User: The target is an ArsR family transcriptional regulator from Thermofilum pendens.

Target sequence: MEPADRLKVLEEVFPESRKSIRVLSLFLSNPHESFTKYMVEKLAAVNKAGDVLERLTSLGILCLVDENPRAYRLNTDNVLVRKLLRLLEQL

Starting nanobody, numbered sequentially along its chain: QVQLVESGGGLVQAGGSLRLSCAASGFTVSSYYMAWYRQAPGKEREWVAAIFSSDGSTKYADSVKGRFTISRDNAKNTVYLQMNSLKPEDTAVYYCYVNVGRPYWGQGTQVTVSA

Folding the sequences together gives this model.
Amino acid sequence: MEPADRLKVLEEVFPESRKSIRVLSLFLSNPHESFTKYMVEKLAAVNKAGDVLERLTSLGILCLVDENPRAYRLNTDNVLVRKLLRLLEQL
Amino acid sequence: QVQLVESGGGLVQAGGSLRLSCAASGFTVSSYYMAWYRQAPGKEREWVAAIFSSDGSTKYADSVKGRFTISRDNAKNTVYLQMNSLKPEDTAVYYCYVNVGRPYWGQGTQVTVSA
């Protein structure tokens, strides 16, 4: 079962956070892929992902891997991210 | 306490080279994604280059690719930015970055490239 599937119930628990959960789920499901804002909006089916992307980057969950346009990847050097990936594998 | 100290900036003619250093304390550079950013007057801070801890892989903005090289010296707990073939548009304050629970930035070092 993909991490995105395991996190879908959280969209129902926290409907006010659906955008953030969808964006995070995209990266957790593709831990070695990079995405621009445009790609995130299309693949996670969300509008205006910019604020979420910058917040997740400020929290150290994502990191930049390109500029003009900015591209983001899951920060697999982050301890919380590694723990989340391990937890999701065990579910 | 996490601290980043940049050095090596200065005035250089176009086509010249500089090596920036980022001396880190309070964490081990070999354990974290680290990056260089830059900010020209009146512009937003932009990402330039990064190095990943896991395999040492590097990434570069298109504007500097082939001219800049990020590297690290784990024994000195220091990250470098080797800047070659410098252009006037590289003129900026350069900042070192790490996220260790939260974002940390150095104070920056000025690079000025004259025509």

Model: All structures and binding changes here are computed predictions, not measurements.

User: What happens when the binder takes phenylalanine 52 to leucine and proline 103 to valine?

Model: This mutant ranks far worse than the start. Phe52, in CDR2, originally rests against the target's Cys63, Val65 and Arg73, while Pro103, in CDR3, meets its Ser58. The mutant has no reliable predicted pose. Leucine may cover those strand residues less well than a flat ring, though either mutation could be responsible.

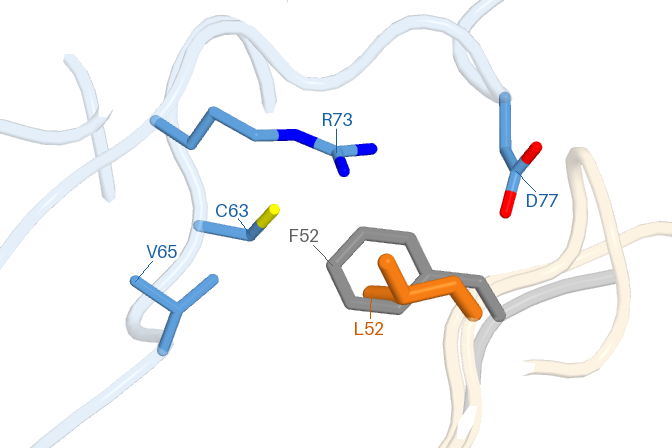
Phenylalanine 52 to leucine is overlaid on the earlier pose, with the old side chain gray, the new one orange, and target Cys63, Val65 and Arg73 blue. Here and below, any dashes link polar atoms that lie close in one sampled model; the text follows the consensus of the predictions, so the two can differ.

User: What about threonine 28 to serine?

Model: It ranks better and becomes the current lead. Neither side chain at this CDR1 position keeps contact with the target. Elsewhere, binder Asn99 gains a hydrogen bond to the backbone of target Thr57, but the contacts do not explain how losing a methyl group leads to that.

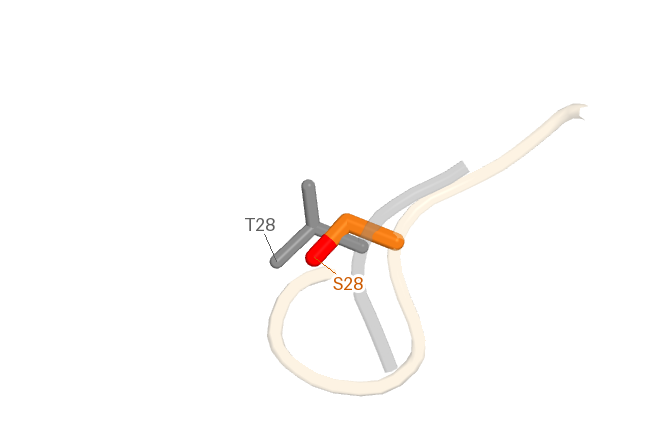
Threonine 28 to serine is shown, with no target residue near enough to draw.

User: And tyrosine 33 to leucine with tyrosine 97 to phenylalanine?

Model: The pair underperforms badly in silico. In the current lead, Tyr33 of CDR1 lies against target Cys63 and Leu64 and hydrogen-bonds to the Leu64 backbone, while Tyr97 of CDR3 only grazes target Thr57. The mutant cannot be placed with confidence. Leucine lacks both ring and hydroxyl, making position 33 the likelier cause.

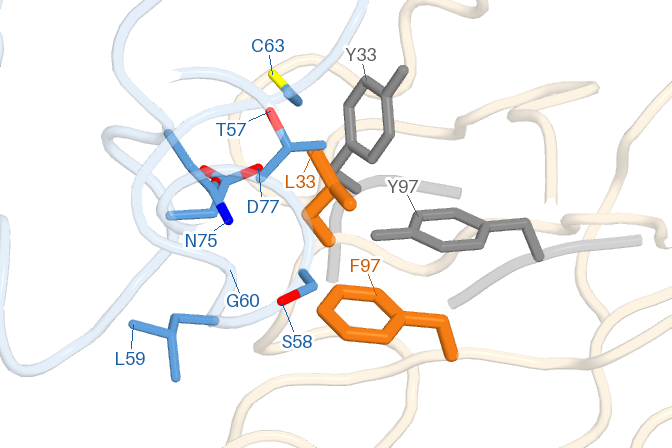
Tyrosine 33 to leucine and tyrosine 97 to phenylalanine appear with target Thr57, Cys63 and Asp77.

User: How does phenylalanine 52 to tyrosine fare with serine 53 to tyrosine?

Model: It is expected to hurt greatly. Binder Ser53 hydrogen-bonds to target Asp77 through both backbone and side chain, and no dependable pose remains after the change. A bulky ring may not fit so close to that target loop, and the added hydroxyl at 52 could also disturb packing.

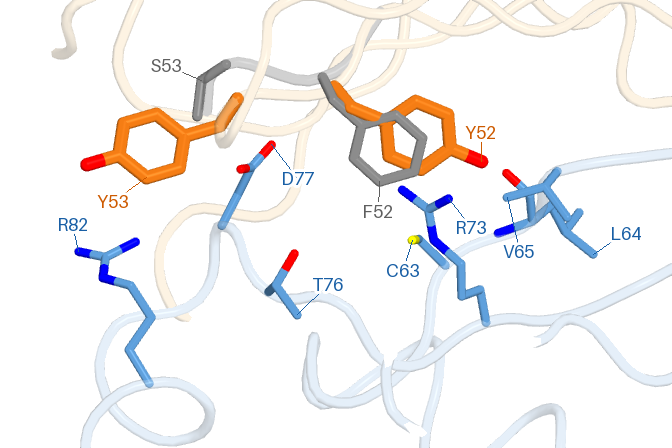
Phenylalanine 52 to tyrosine and serine 53 to tyrosine are overlaid on the earlier pose near target Val65, Arg73 and Asp77.

User: What of phenylalanine 52 to methionine plus asparagine 99 to leucine?

Model: This ranks far below the current lead. Asn99, in CDR3, hydrogen-bonds to the backbone of target Thr57 and Ser58 and sits against Gly60. Leucine is similar in size, but its side chain cannot make those bonds, and methionine replaces a rigid ring with a flexible chain. Either loss could explain why the pose becomes uncertain.

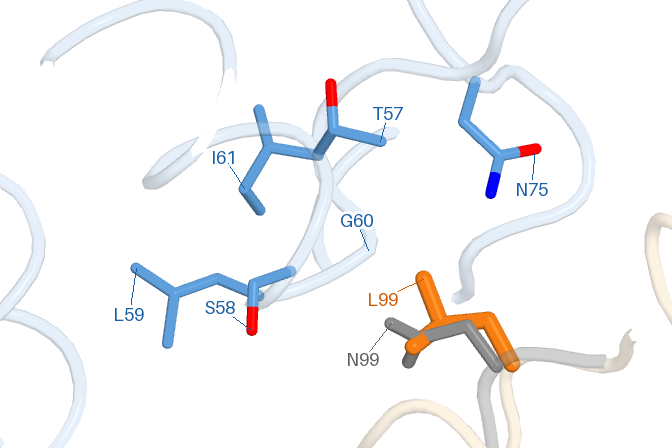
Asparagine 99 to leucine is overlaid on the earlier pose beside target Thr57, Ser58 and Gly60.

User: What does glycine 101 to arginine do?

Model: It underperforms severely in silico. Binder Gly101 only brushes target Leu59, so lost contacts do not explain the lack of a convincing pose. CDR3 may need glycine's backbone freedom, or may accommodate a long, charged side chain poorly.

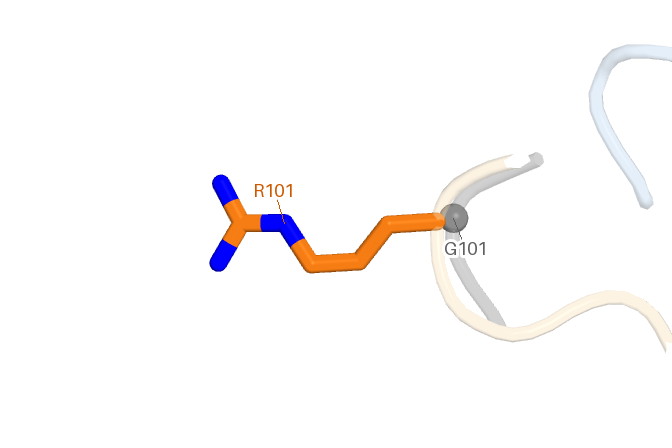
Glycine 101 to arginine is overlaid on the earlier pose, with no target residue close enough to draw.

User: And serine 54 to glycine with arginine 102 to glutamate?

Model: Together they rank far worse. In the current lead, Ser54 bonds to target Asp77 through its backbone and hydroxyl, while Arg102 hardly reaches target Ser58. The mutant's placement is unresolved. Glycine removes the hydroxyl and may loosen CDR2, and glutamate reverses a CDR3 charge, but their effects cannot be separated.

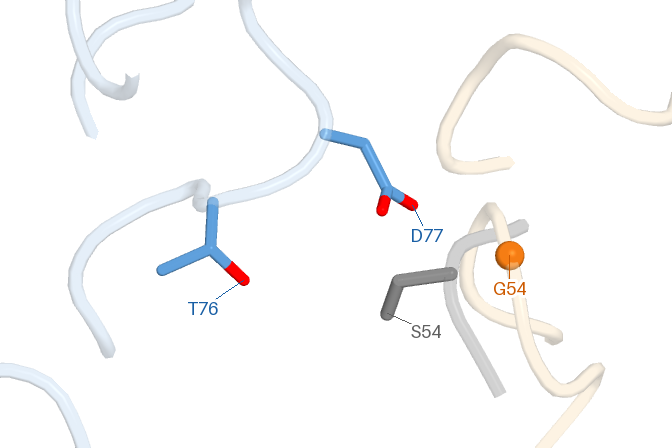
Serine 54 to glycine is overlaid on the earlier pose by target Thr76 and Asp77.

User: How about phenylalanine 52 to tyrosine and asparagine 99 to tyrosine?

Model: These are expected to hurt substantially. The small amide of binder Asn99 reaches backbone atoms at the end of a target helix, where a tyrosine ring probably fits poorly. With no trustworthy pose, disruption at position 52 remains just as possible.

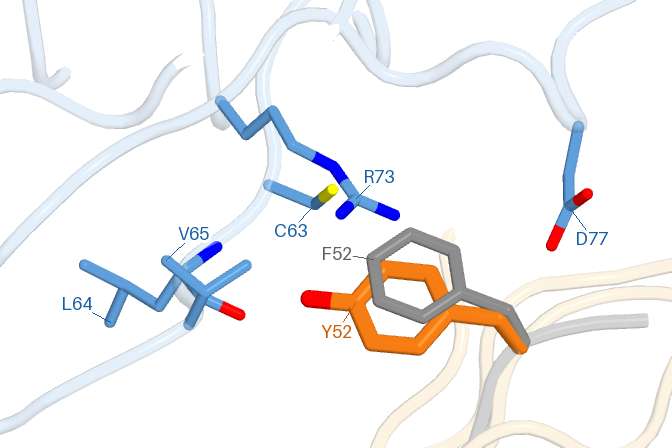
Phenylalanine 52 to tyrosine is overlaid on the earlier pose against target Cys63, Val65 and Arg73.

User: What happens with tyrosine 32 to tryptophan?

Model: The mutant ranks much worse. Binder Tyr32 makes only glancing contact with target Asp77, yet tryptophan leaves no well-defined complex. The larger ring might crowd that target loop or shift the neighboring binder residue, Tyr33.

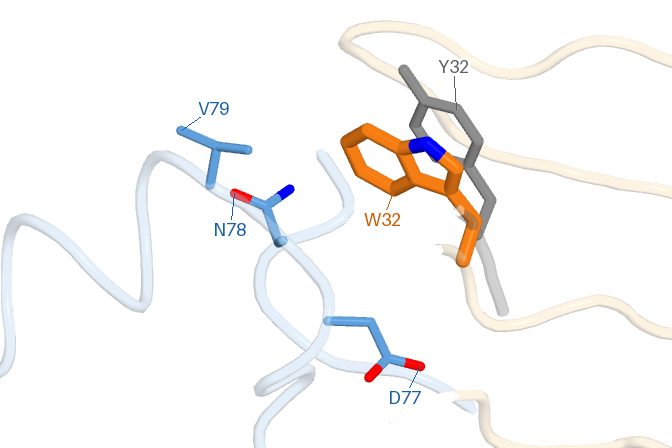
Tyrosine 32 to tryptophan is shown with target Asp77, Asn78 and Val79.

User: And phenylalanine 52 to tyrosine with lysine 59 to methionine?

Model: In silico, this underperforms by a wide margin. Binder Lys59 leans on target Val65 but lies near the similarly positive target Arg73. Methionine could in principle ease that repulsion, yet no reliable pose emerges. Every mutant carrying Tyr52 so far fares poorly, which casts suspicion on the hydroxyl without isolating it.

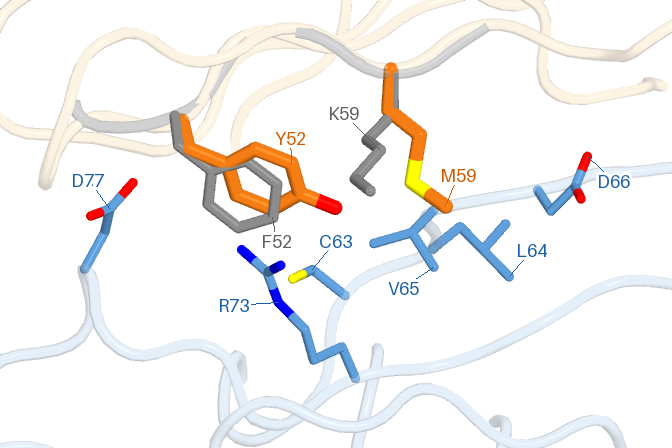
Phenylalanine 52 to tyrosine and lysine 59 to methionine are overlaid on the earlier pose near target Val65, Asp66 and Arg73.

User: What about tyrosine 33 to proline and serine 54 to aspartate?

Model: They rank far worse. Binder Tyr33 uses its backbone to hydrogen-bond with target Asp77, and proline removes the backbone NH along with the aromatic ring. Aspartate at 54 would also put a negative charge beside Asp77. Both are plausible reasons why the binder has no clear placement.

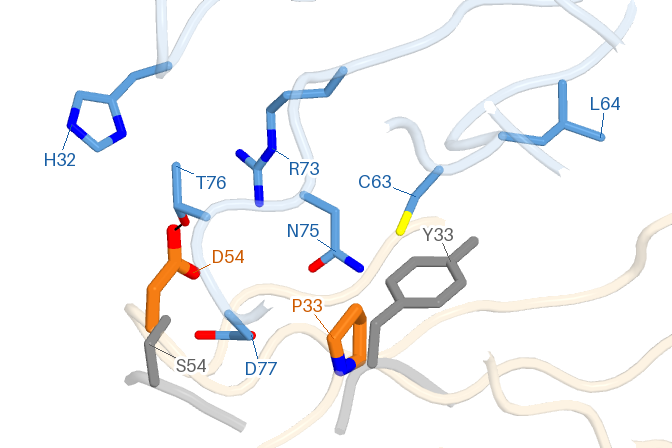
Tyrosine 33 to proline and serine 54 to aspartate appear with target Cys63, Leu64 and Asp77.

User: How do phenylalanine 52 to aspartate and serine 53 to arginine fare?

Model: The combination is expected to hurt heavily. Although the new charges look complementary to target Arg73 and Asp77, no credible pose supports such pairing. Losing the ring over target Cys63 and Val65, or crowding the space Ser53 occupies, may outweigh any attraction.

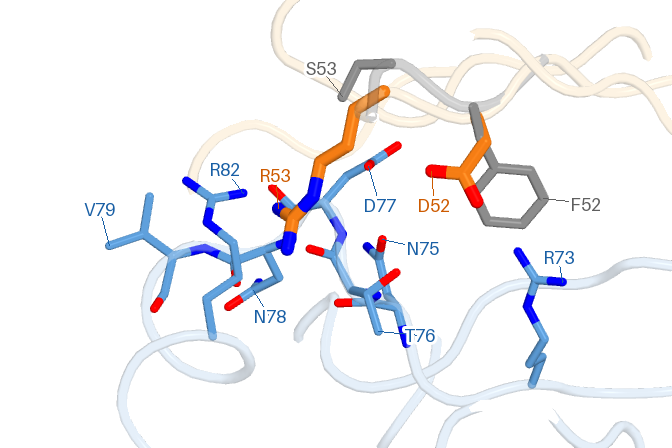
Phenylalanine 52 to aspartate and serine 53 to arginine are overlaid on the earlier pose near target Arg73 and Asp77.

User: And serine 31 to aspartate with serine 54 to glutamine?

Model: This mutant outperforms the current lead in silico and replaces it. Binder Gln54 gives up serine's side-chain bond to target Asp77 but keeps the backbone bond, and now lies against target Asp77 and Arg82. Position 31 skims Asp77 before and after. Glutamine's longer reach may explain the gain, though Asp31 could contribute.

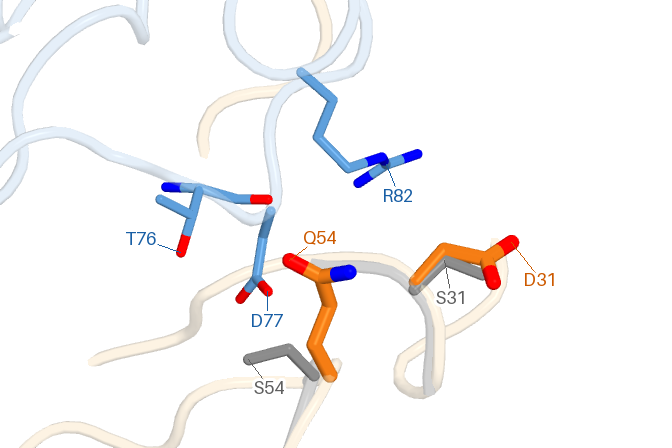
Serine 54 to glutamine and serine 31 to aspartate are shown with target Thr76, Asp77 and Arg82.

User: What follows from aspartate 31 to serine and asparagine 99 to lysine?

Model: The design ranks far worse. Position 31 merely regains a residue tolerated earlier, so suspicion falls on Lys99. The pose is uncertain, but a long, charged side chain probably cannot reproduce asparagine's bonds to the backbone of target Thr57 and Ser58.

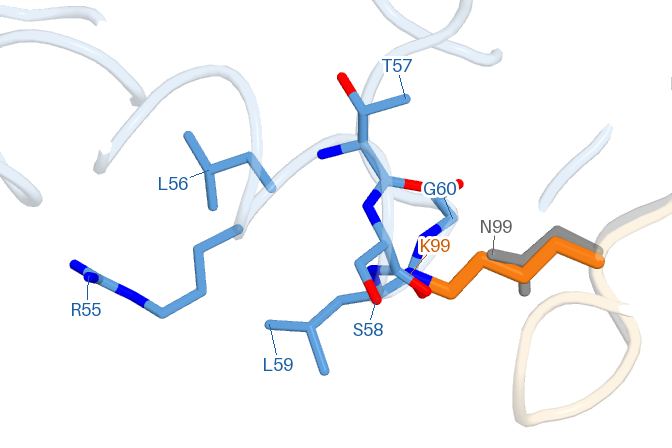
Asparagine 99 to lysine is overlaid on the earlier pose beside target Thr57, Ser58 and Gly60.

User: What about tyrosine 33 to proline with glycine 101 to glutamate?

Model: This underperforms sharply in silico. In the current lead, Tyr33 nestles against target Cys63, Leu64 and Asp77, while Gly101 lightly touches target Ser58. The mutant has no settled pose, perhaps because proline removes that packing, because glutamate distorts CDR3, or both.

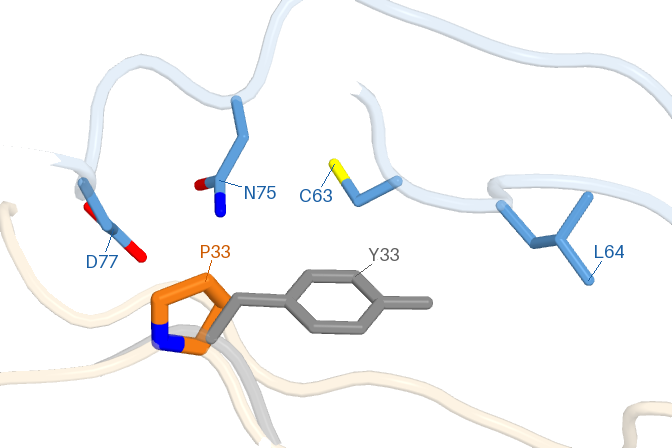
Tyrosine 33 to proline is overlaid on the earlier pose near target Cys63, Leu64 and Asp77.

User: And tyrosine 32 to glutamine with serine 53 to alanine?

Model: The pair is expected to help, and both mutations join the current lead. Binder Ala53 keeps the backbone bond to target Asp77 and trades the hydroxyl's bond for packing against it. Gln32, like tyrosine, scarcely meets Asp77. Small size thus seems to matter more than a hydroxyl at 53, although neither mutation can be credited alone.

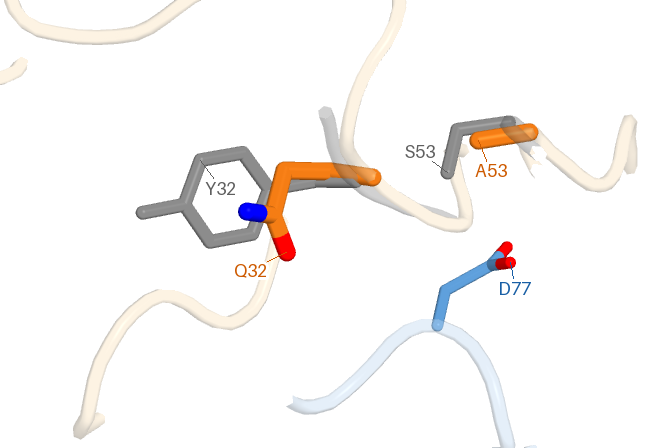
Serine 53 to alanine and tyrosine 32 to glutamine appear with target Asp77.

User: How does phenylalanine 52 to leucine do with glycine 101 to glutamate?

Model: It ranks much worse. Binder Leu52 loses the packing against target Cys63 and Val65 and only grazes Arg73 and Asp77. Glu101 makes no lasting contact, where glycine brushes target Ser58 and Leu59. A new salt bridge between binder Asp55 and target Arg73 apparently cannot compensate.

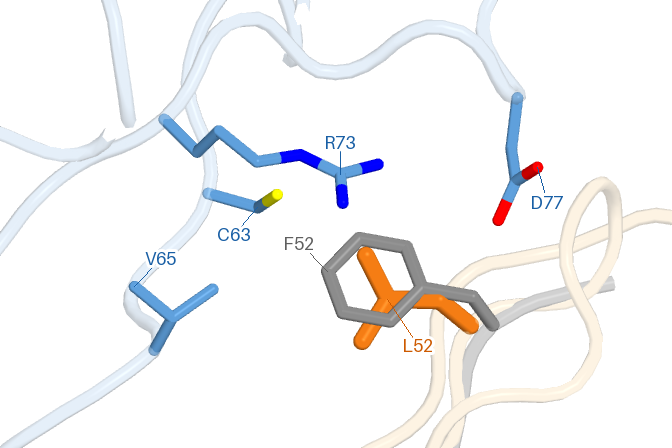
Phenylalanine 52 to leucine is shown with target Cys63, Val65, Arg73 and Asp77.

User: What about alanine 53 to serine and glutamine 54 to serine?

Model: Restoring both serines ranks worse, so the current lead stays. Ser53 regains its side-chain bond to target Asp77 in place of alanine's packing. Position 54 makes just its backbone bond to Asp77 either way, as Gln54 no longer shows its earlier packing. Ala53 and Gln54 are favored as a pair, for reasons the contacts leave unclear.

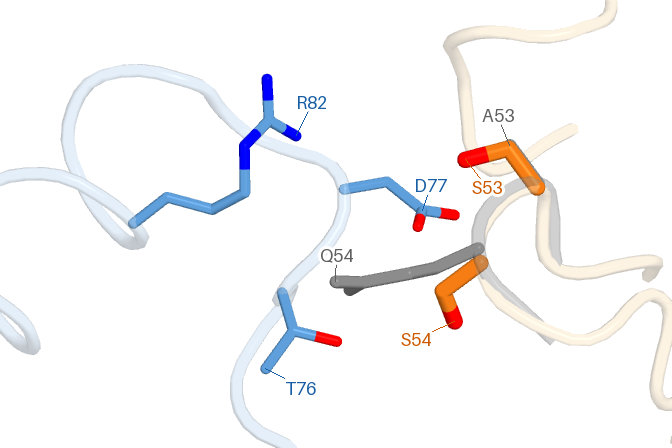
Glutamine 54 to serine and alanine 53 to serine appear with target Thr76, Asp77 and Arg82.

User: Which design is best overall?

Model: The current lead, carrying Ser28, Asp31, Gln32, Ala53 and Gln54, ranks far better than the start and has a confidently predicted interface.

Its sequence is: QVQLVESGGGLVQAGGSLRLSCAASGFSVSDQYMAWYRQAPGKEREWVAAIFAQDGSTKYADSVKGRFTISRDNAKNTVYLQMNSLKPEDTAVYYCYVNVGRPYWGQGTQVTVSA

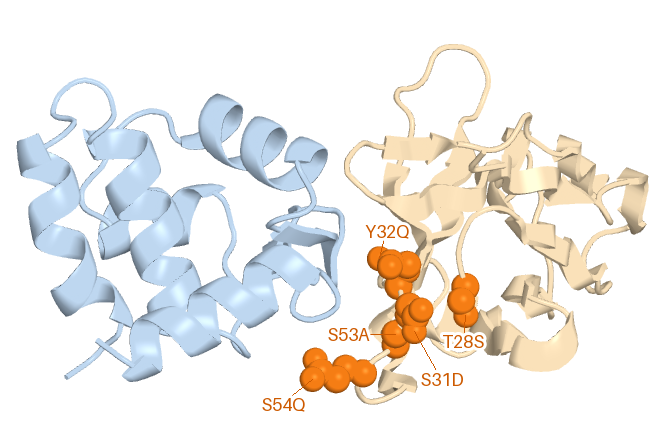
The final complex shows the target in pale blue and the binder in pale orange, with side chains that differ from the start as orange spheres.

User: What does this target want from a binder?

Model: The predictions favor aromatic side chains over the target strand from Cys63 to Asp66, supplied by binder Tyr33 and Phe52 and framework Tyr37 and Trp47, with Lys59 also meeting target Val65. They favor a small amide at binder position 99 for the backbone of target Thr57 and Ser58, with Pro103 alongside. Target Asp77 is held by the binder's backbone at 33, 53 and 54, where alanine at 53 with glutamine at 54 ranks best among the pairs tried.

They disfavor tryptophan at 32 and arginine at 101, each costly alone despite little original contact. Replacing Tyr33, Phe52 or Asn99, putting bulk at 53, or using glycine or aspartate at 54 also looks harmful, though that evidence comes from paired mutations. The predicted gains come from keeping the aromatic core and backbone hydrogen bonds while adjusting the residues around them.